# Variants of a minibinder against dynein light chain roadblock

The target is dynein light chain roadblock.

Target sequence: MAEVEETIKRIQSQKGVQGIIIVNAEGIPIKSTLDNTSTVQYAANIHQLLMKARGIVRDIDPQNDLTFLRVRSKKNEIMIAPDKDYFLIVIQNPTE

Starting binder sequence: MEKEEFFVEIQFNGGMFEDTILASNVKDFAEIIEERREEYKKMIPKPIRKYLLQREIYEFLKELNN

This is the structural model for those sequences.
């Protein structure tokens, strides 16, 4: 829908945002602003990380659910927002 | 194997955990997170501080589900 595409453009235009990837619950990317190789690598690696993090928070208390994951390295900062049917990956330049 | 510092913030409905992990890549980092499961279970969660971009991300997720 046009509103979804407009939101992607708004987030992509923010300072330091390198890319946006939308991935379904099975780990398959359904939309991306990055090249295909980067998209597949990010989707696969982040899906694995997300499952482990979700398991950890649920292991503490079954009523817990993962809401946001942020990973920062020298190369970039990755923000992951899981949802029931999708998860959104936003890659940006590291702070500083 | 070259390792670098990864900062991680795990947010959930009960708060958040922060950690700094030496890993060679994201895949290696994910395995180390799993190995630290028992440590995270003992931690007292911190209050969440939401980022401006995080709010935009949540609004987008609402659009995808509707």
């Amino acid at each position: 829908m046009a509103e979804v595409e407009e939101t992607i453009k708004r987030i992509q235009s923010q300072k330091g945002v390198q890319g946006i990837i939308i991935v379904n619950a099975e780990g398959i990317p359904i939309k991306s602003t990055l090249d295909n190789t980067s998209t597949v690598q990010y989707a696969a690696n982040i899906h694995q990380l997300l499952m482990k993090a979700r398991g950890i928070v649920r292991d503490i208390d079954p009523q817990n659910d993962l809401t946001f994951l942020r990973v920062r390295s020298k190369k970039n900062e990755i923000m992951i927002a899981p949802d029931k049917d999708y998860f959104l990956i936003v890659i940006q330049n590291p702070t500083e | 194997m070259e390792k670098e510092e990864f900062f991680v913030e795990i947010q959930f409905n009960g708060g958040m955990f922060e950690d700094t992990i030496l890993a060679s890549n994201v895949k290696d980092f994910a395995e180390i997170i799993e190995e630290r499961r028992e440590e995270y279970k003992k931690m007292i969660p911190k209050p969440i501080r939401k980022y401006l971009l995080q709010r935009e991300i949540y609004e987008f997720l609402k659009e995808l589900n509707n």

All structures and binding outcomes here come from computation, and none from experiment.

1. The starting design is the first lead. Its Glu31 forms a salt bridge with target Lys52, its Ile57 rests on target Phe68, Met79, Leu88 and Val90, and its Asn65 hydrogen-bonds to target Asp83. Following glutamate 31 to tryptophan, isoleucine 57 to phenylalanine and asparagine 65 to tyrosine, the binder is predicted to bind about as tightly, so the lead stays. Trp31 lies against target Lys52, Phe57 meets target Ala81 and Leu88, and Tyr65 only grazes the target. Gains and losses may cancel.

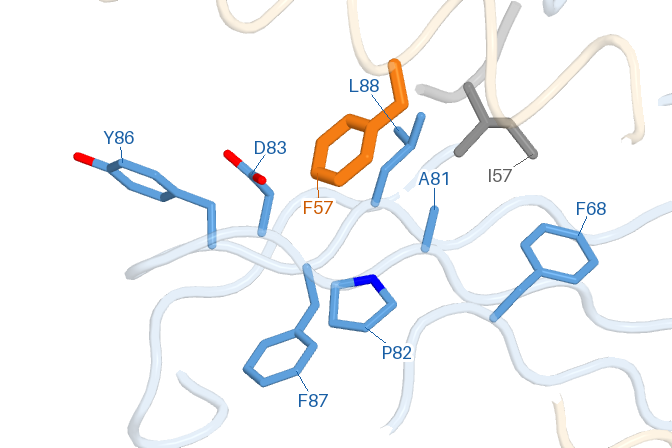
Isoleucine 57 (gray) to phenylalanine (orange), with target residues including Phe68, Ala81 and Leu88 in blue. Here and below, any dashes link polar atoms that lie close in one sampled model; a bond that most other predictions lack is treated as absent in the text.

2. This round changes phenylalanine 29 to leucine in the binder's first helix, where the ring touches target Leu49 and Val71. Predicted binding goes up, and the variant becomes the current lead. Leucine keeps both partners, suggesting that a smaller, branched side chain fits this hydrophobic patch more comfortably.

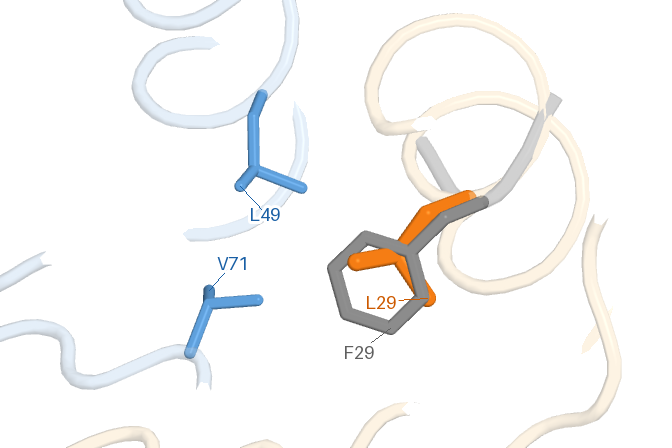
Phenylalanine 29 to leucine, with target Leu49 and Val71.

3. Binder Phe17, on the second strand, touches target Ile60. Phenylalanine 17 to leucine against the current lead is a predicted tie, and is set aside. Leucine still reaches Ile60, while new packing nearby may offset a lost salt bridge between binder Lys41 and target Asp59.

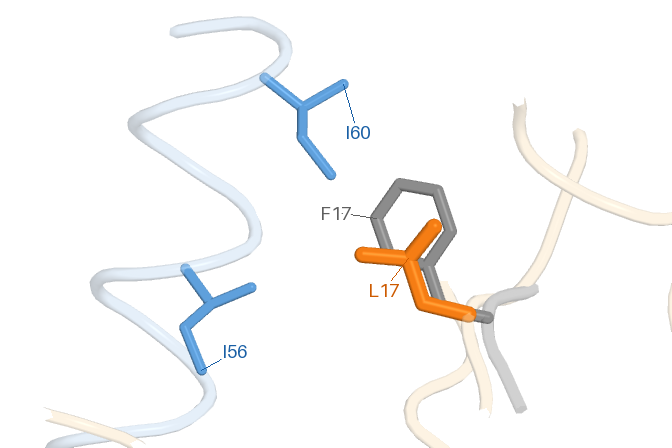
Phenylalanine 17 to leucine, with target Ile56 and Ile60.

4. Binder Val26, in the first helix, sits against target Asn45 and Leu49. Valine 26 to isoleucine is computed to be a neutral change, and the lead stands. The longer side chain meets the same residues, so its extra carbon apparently adds little.

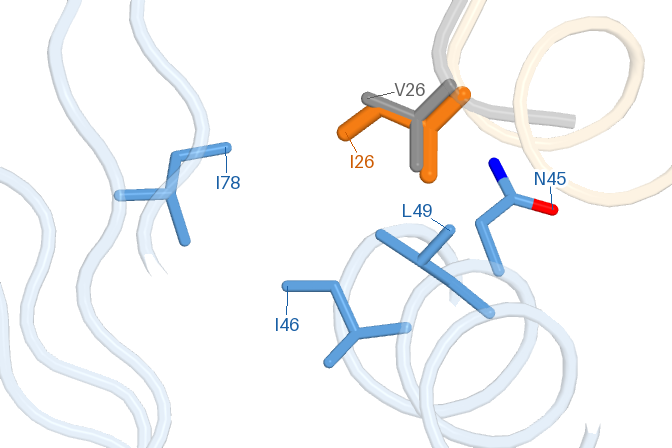
Valine 26 to isoleucine, with target Asn45, Ile46, Leu49 and Ile78.

5. Phenylalanine 17 to leucine and valine 26 to isoleucine return, joined by tyrosine 58 to leucine in the second helix. Tyr58 touches target Phe68 and hydrogen-bonds to the backbone of target Thr67. Versus the current lead, the variant is predicted to bind better, and all three mutations are carried forward. Leu58 keeps Phe68 but loses the hydrogen bond, Ile26 adds target Ile46, and Leu17 stays on target Ile60. The first two mutations are neutral alone, so the gain may come from Leu58 or from the combination.

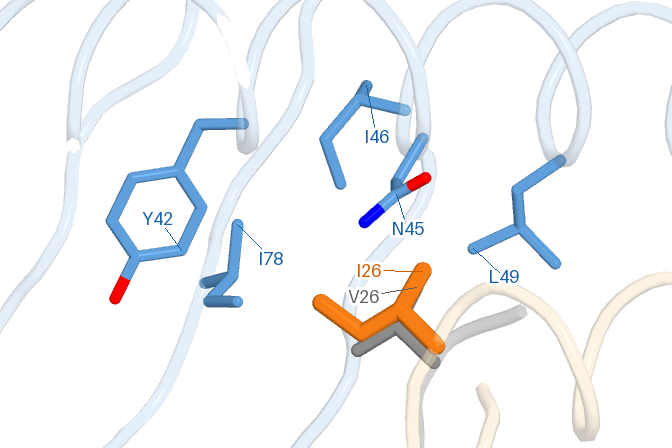
Valine 26 to isoleucine, with target Tyr42, Asn45, Ile46, Leu49 and Ile78.

6. Asn13, in a binder loop, hydrogen-bonds to target Asn64. Following asparagine 13 to lysine, the binder is expected to bind as tightly as the current lead, which is retained. Lysine keeps a backbone hydrogen bond and trades the side-chain bond for packing, apparently an even exchange.

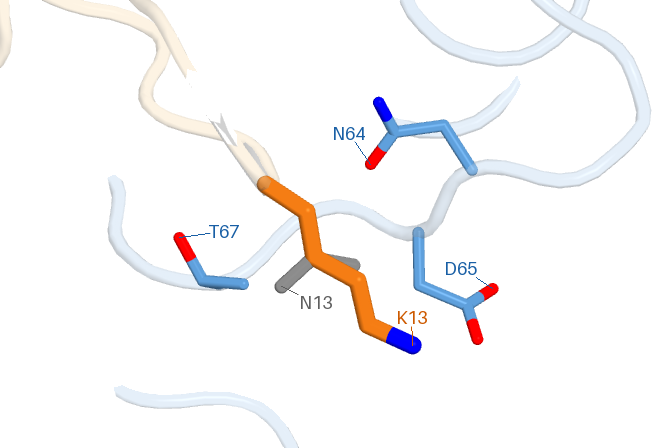
Asparagine 13 to lysine, with target Asn64, Asp65 and Thr67.

7. Next is phenylalanine 6 to tyrosine, on the binder's first strand, where the ring lies against target Val71 and Ser73. Modelled binding stays put, as does the lead. The contacts are the same, and the added hydroxyl seems to find no partner.

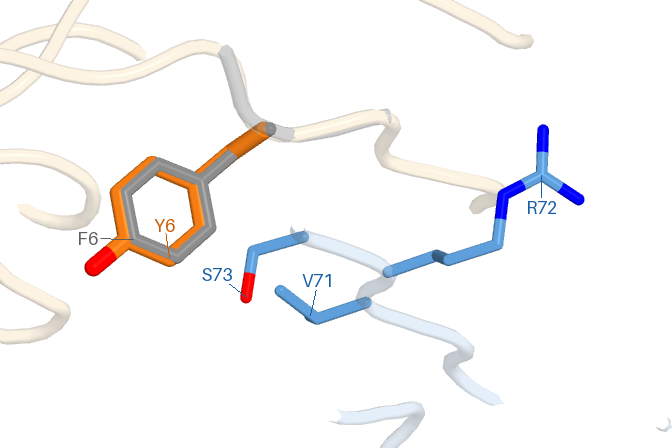
Phenylalanine 6 to tyrosine, with target Val71, Arg72 and Ser73.

8. Binder Phe12 nestles among target Val57, Ile60 and Asn64, with a backbone hydrogen bond to target Thr67. Phenylalanine 12 to methionine ties with the current lead in predicted binding and is not kept. Methionine preserves all these contacts, so hydrophobic bulk probably matters more than aromaticity.

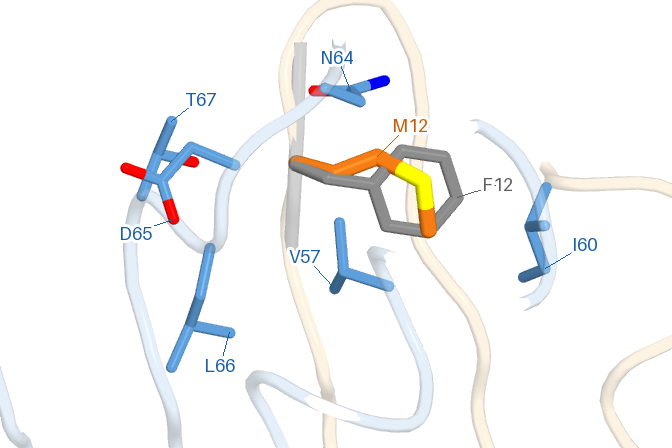
Phenylalanine 12 to methionine, with target Val57, Ile60, Asn64 and Thr67.

9. Binder Phe6 still lies on target Val71 and Ser73. Phenylalanine 6 to methionine amounts to a neutral change in the prediction, leaving the lead in place. Methionine holds Val71 but lets go of Ser73, suggesting that the serine contact contributes little.

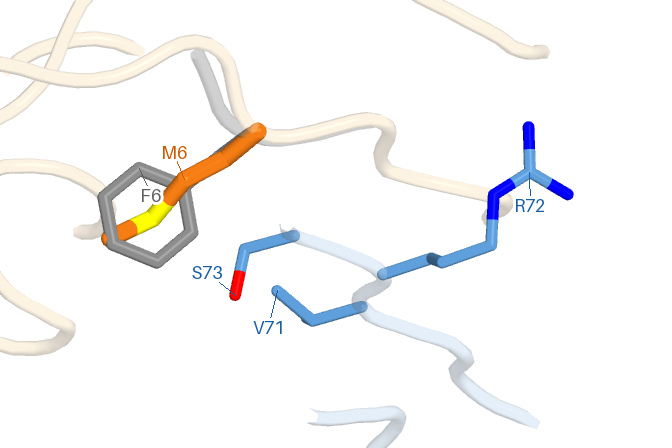
Phenylalanine 6 to methionine, with target Val71, Arg72 and Ser73.

10. Binder Glu9 engages target Arg70 through both a backbone hydrogen bond and a salt bridge. Versus the current lead, glutamate 9 to glutamine is predicted to bind equally well, and is not adopted. Glutamine rests against the arginine and keeps the backbone bond, so strand pairing likely matters more than charge.

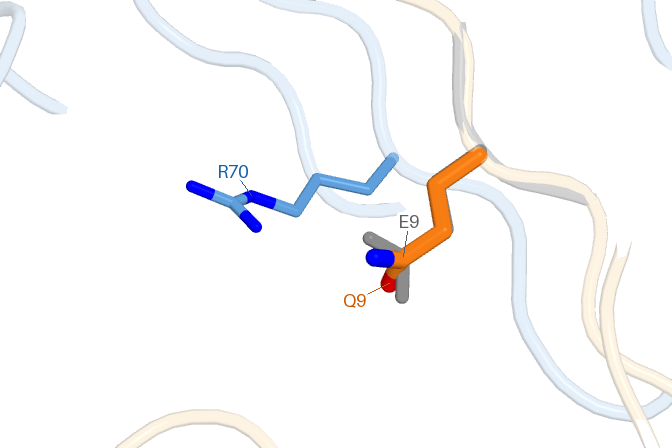
Glutamate 9 to glutamine, with target Arg70.

11. Binder Phe60, in the second helix, contacts target Val4, Thr7, Ile8, Ile11, Ile22 and Leu88. Following phenylalanine 60 to valine, binding is expected to be about as tight, and the lead holds. Valine reaches only Thr7, Ile8 and Leu88. Contacts gained elsewhere, including a salt bridge from binder Glu59 to target Arg10, may compensate.

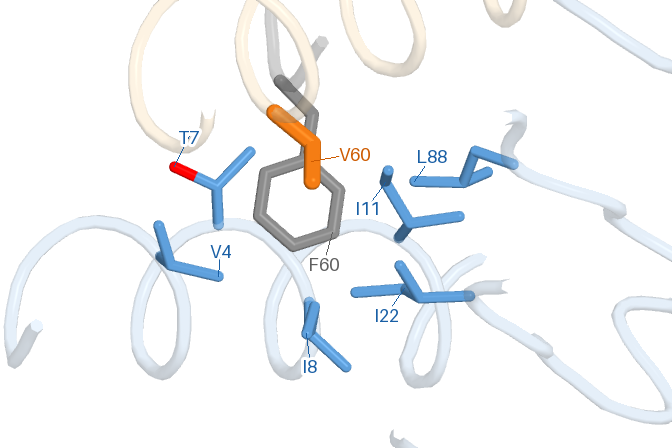
Phenylalanine 60 to valine, with target Val4, Thr7, Ile8, Ile11, Ile22 and Leu88.

12. Isoleucine 33 to leucine alters a first-helix residue that touches target Leu49, Lys52 and Ile56. Computed binding stays level, so isoleucine remains. Leucine has the same partners, suggesting that either branching pattern fits, and a new salt bridge from binder Glu34 to target Lys52 brings no evident benefit.

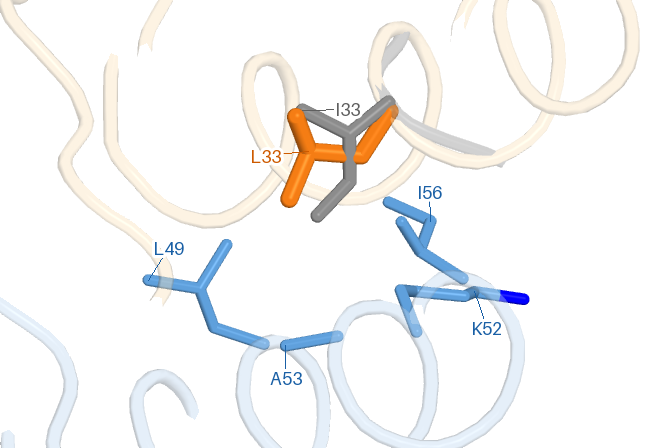
Isoleucine 33 to leucine, with target Leu49, Lys52, Ala53 and Ile56.

13. Binder Gln11 pairs with the backbone of target Thr67 and Phe68 and leans on the latter. Glutamine 11 to methionine against the current lead gives a predicted tie, and glutamine stays. Methionine retains these interactions, probably because the hydrogen bonds need only its main chain.

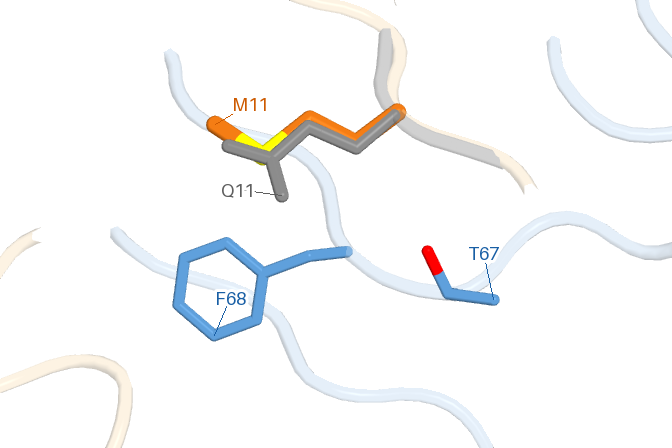
Glutamine 11 to methionine, with target Thr67 and Phe68.

14. Tyr51, in a binder loop, lies against target Arg70 and hydrogen-bonds to it. Tyrosine 51 to serine is a predicted improvement and gives the new lead. Serine scarcely reaches the arginine, and the contacts do not explain the gain. A close approach of like charges, binder Arg49 and target Arg70, disappears, but it also does so in the neutral rounds 9, 12 and 13.

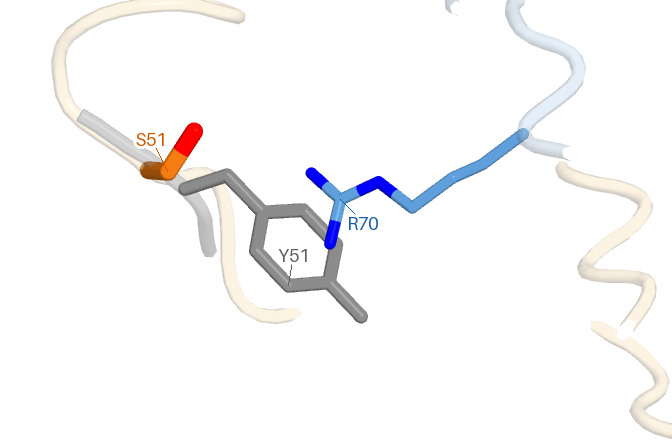
Tyrosine 51 to serine, with target Arg70.

15. Binder Leu58 rests on target Phe68. Versus the current lead, leucine 58 to serine is predicted to bind worse, and is dropped. Serine makes no lasting target contact, and binder Leu61 and Leu64 both lose target Leu88. A small polar residue probably leaves this helix less well seated.

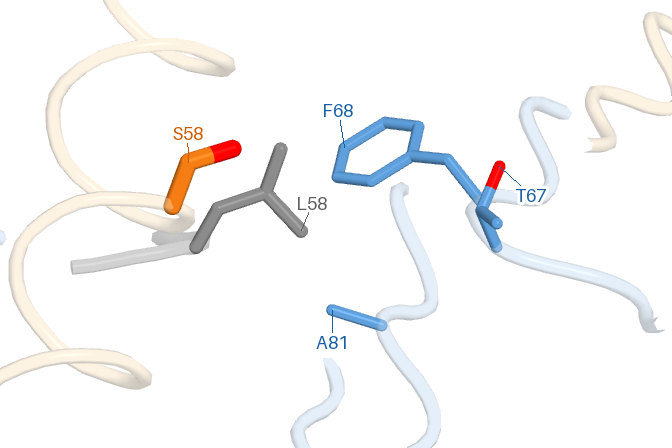
Leucine 58 to serine, with target Thr67, Phe68 and Ala81.

16. Binder Glu9 pairs with the backbone of target Arg70, binder Gln11 and Gln54 both touch target Phe68, and Gln54 also hydrogen-bonds to Arg70. Following glutamate 9 to tryptophan, glutamine 11 to tyrosine and glutamine 54 to alanine, the binder is expected to bind less tightly, so none is kept. Strand pairing and the Phe68 contacts survive, and Trp9 lies on target Arg70 and Arg72, but Ala54 lacks the hydrogen bond. That loss or crowding by the new rings could be responsible; the round cannot separate them.

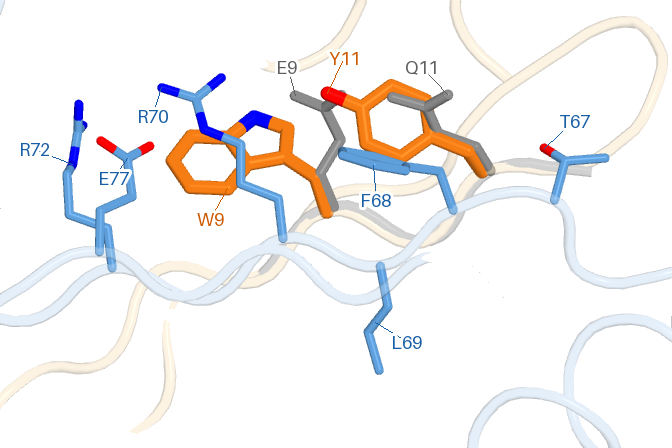
Glutamine 11 to tyrosine and glutamate 9 to tryptophan, with target Thr67, Phe68, Arg70 and Arg72.

17. Asparagine 65 to methionine replaces a second-helix residue that hydrogen-bonds to target Asp83. Predicted binding stays put, and the lead is unchanged. Methionine simply rests against the aspartate, so the hydrogen bond appears dispensable.

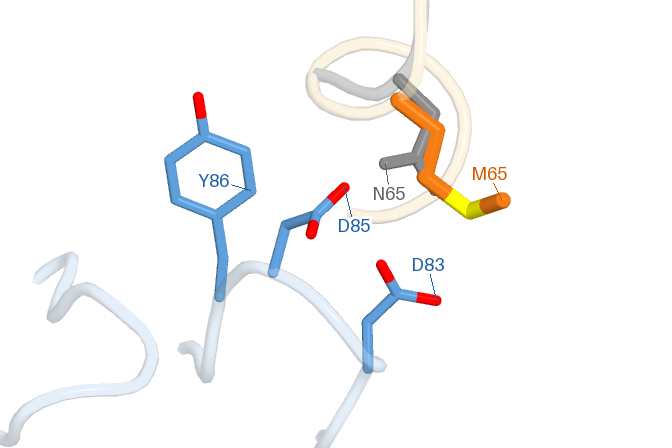
Asparagine 65 to methionine, with target Asp83, Asp85 and Tyr86.

18. Binder Ile57 sits among target Phe68, Met79, Leu88 and Val90. Isoleucine 57 to tryptophan is a large predicted setback and is discarded. Tryptophan gains target Ile11 but loses Phe68 and Leu88, and the salt bridge from binder Glu56 to target Arg10 breaks. The indole is probably too bulky for this site, although the smaller phenylalanine is tolerated alongside the other mutations of round 1.

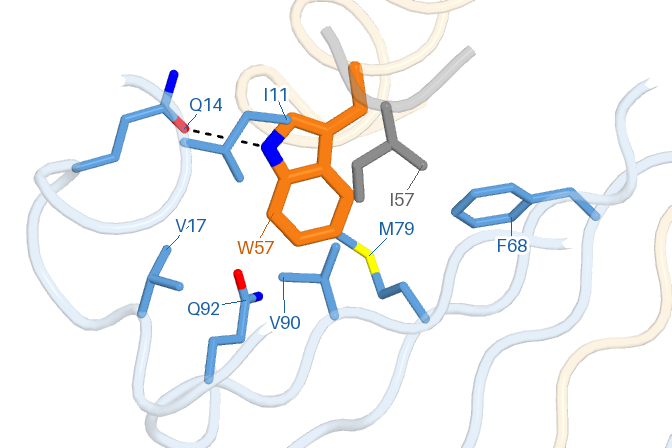
Isoleucine 57 to tryptophan, with target Ile11, Phe68, Met79 and Val90.

The best design is the lead from round 14, which carries Leu17, Ile26, Leu29, Ser51 and Leu58 and is predicted to bind far better than the start.

Final binder sequence: MEKEEFFVEIQFNGGMLEDTILASNIKDLAEIIEERREEYKKMIPKPIRKSLLQREILEFLKELNN

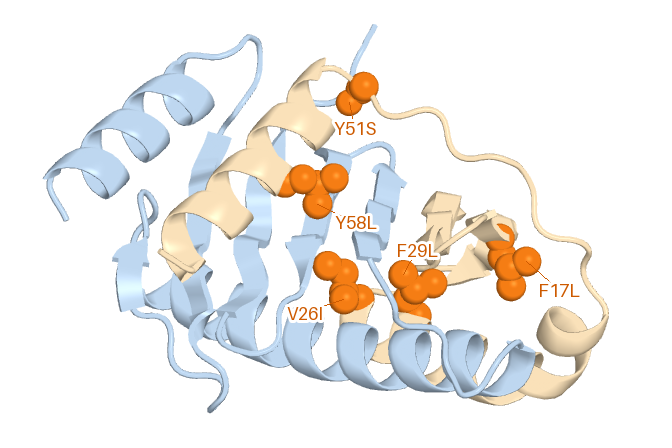
The final complex, with the target pale blue, the binder pale orange and side chains that differ from the start as orange spheres.

The predictions favor a binder whose first strand pairs, through positions 7, 9 and 11, with the target backbone from Thr67 to Arg72. Side chains along this strand tolerate the single substitutions tried, with binder positions 6 and 12 accepting either a ring or methionine. In the first helix, they favor aliphatic residues at 26, 29 and 33 around target Leu49, notably leucine over phenylalanine at 29.

In the second helix, they favor a medium-sized hydrophobic residue such as isoleucine at 57 and leucine at 58, both against target Phe68. Binder Phe60, Leu61 and Leu64 extend this surface around target Leu88, though valine also serves at 60. In the preceding loop, serine is preferred to tyrosine at 51. The changes to avoid are tryptophan at 57, serine at 58, and the combination of large aromatics at 9 and 11 with alanine at 54.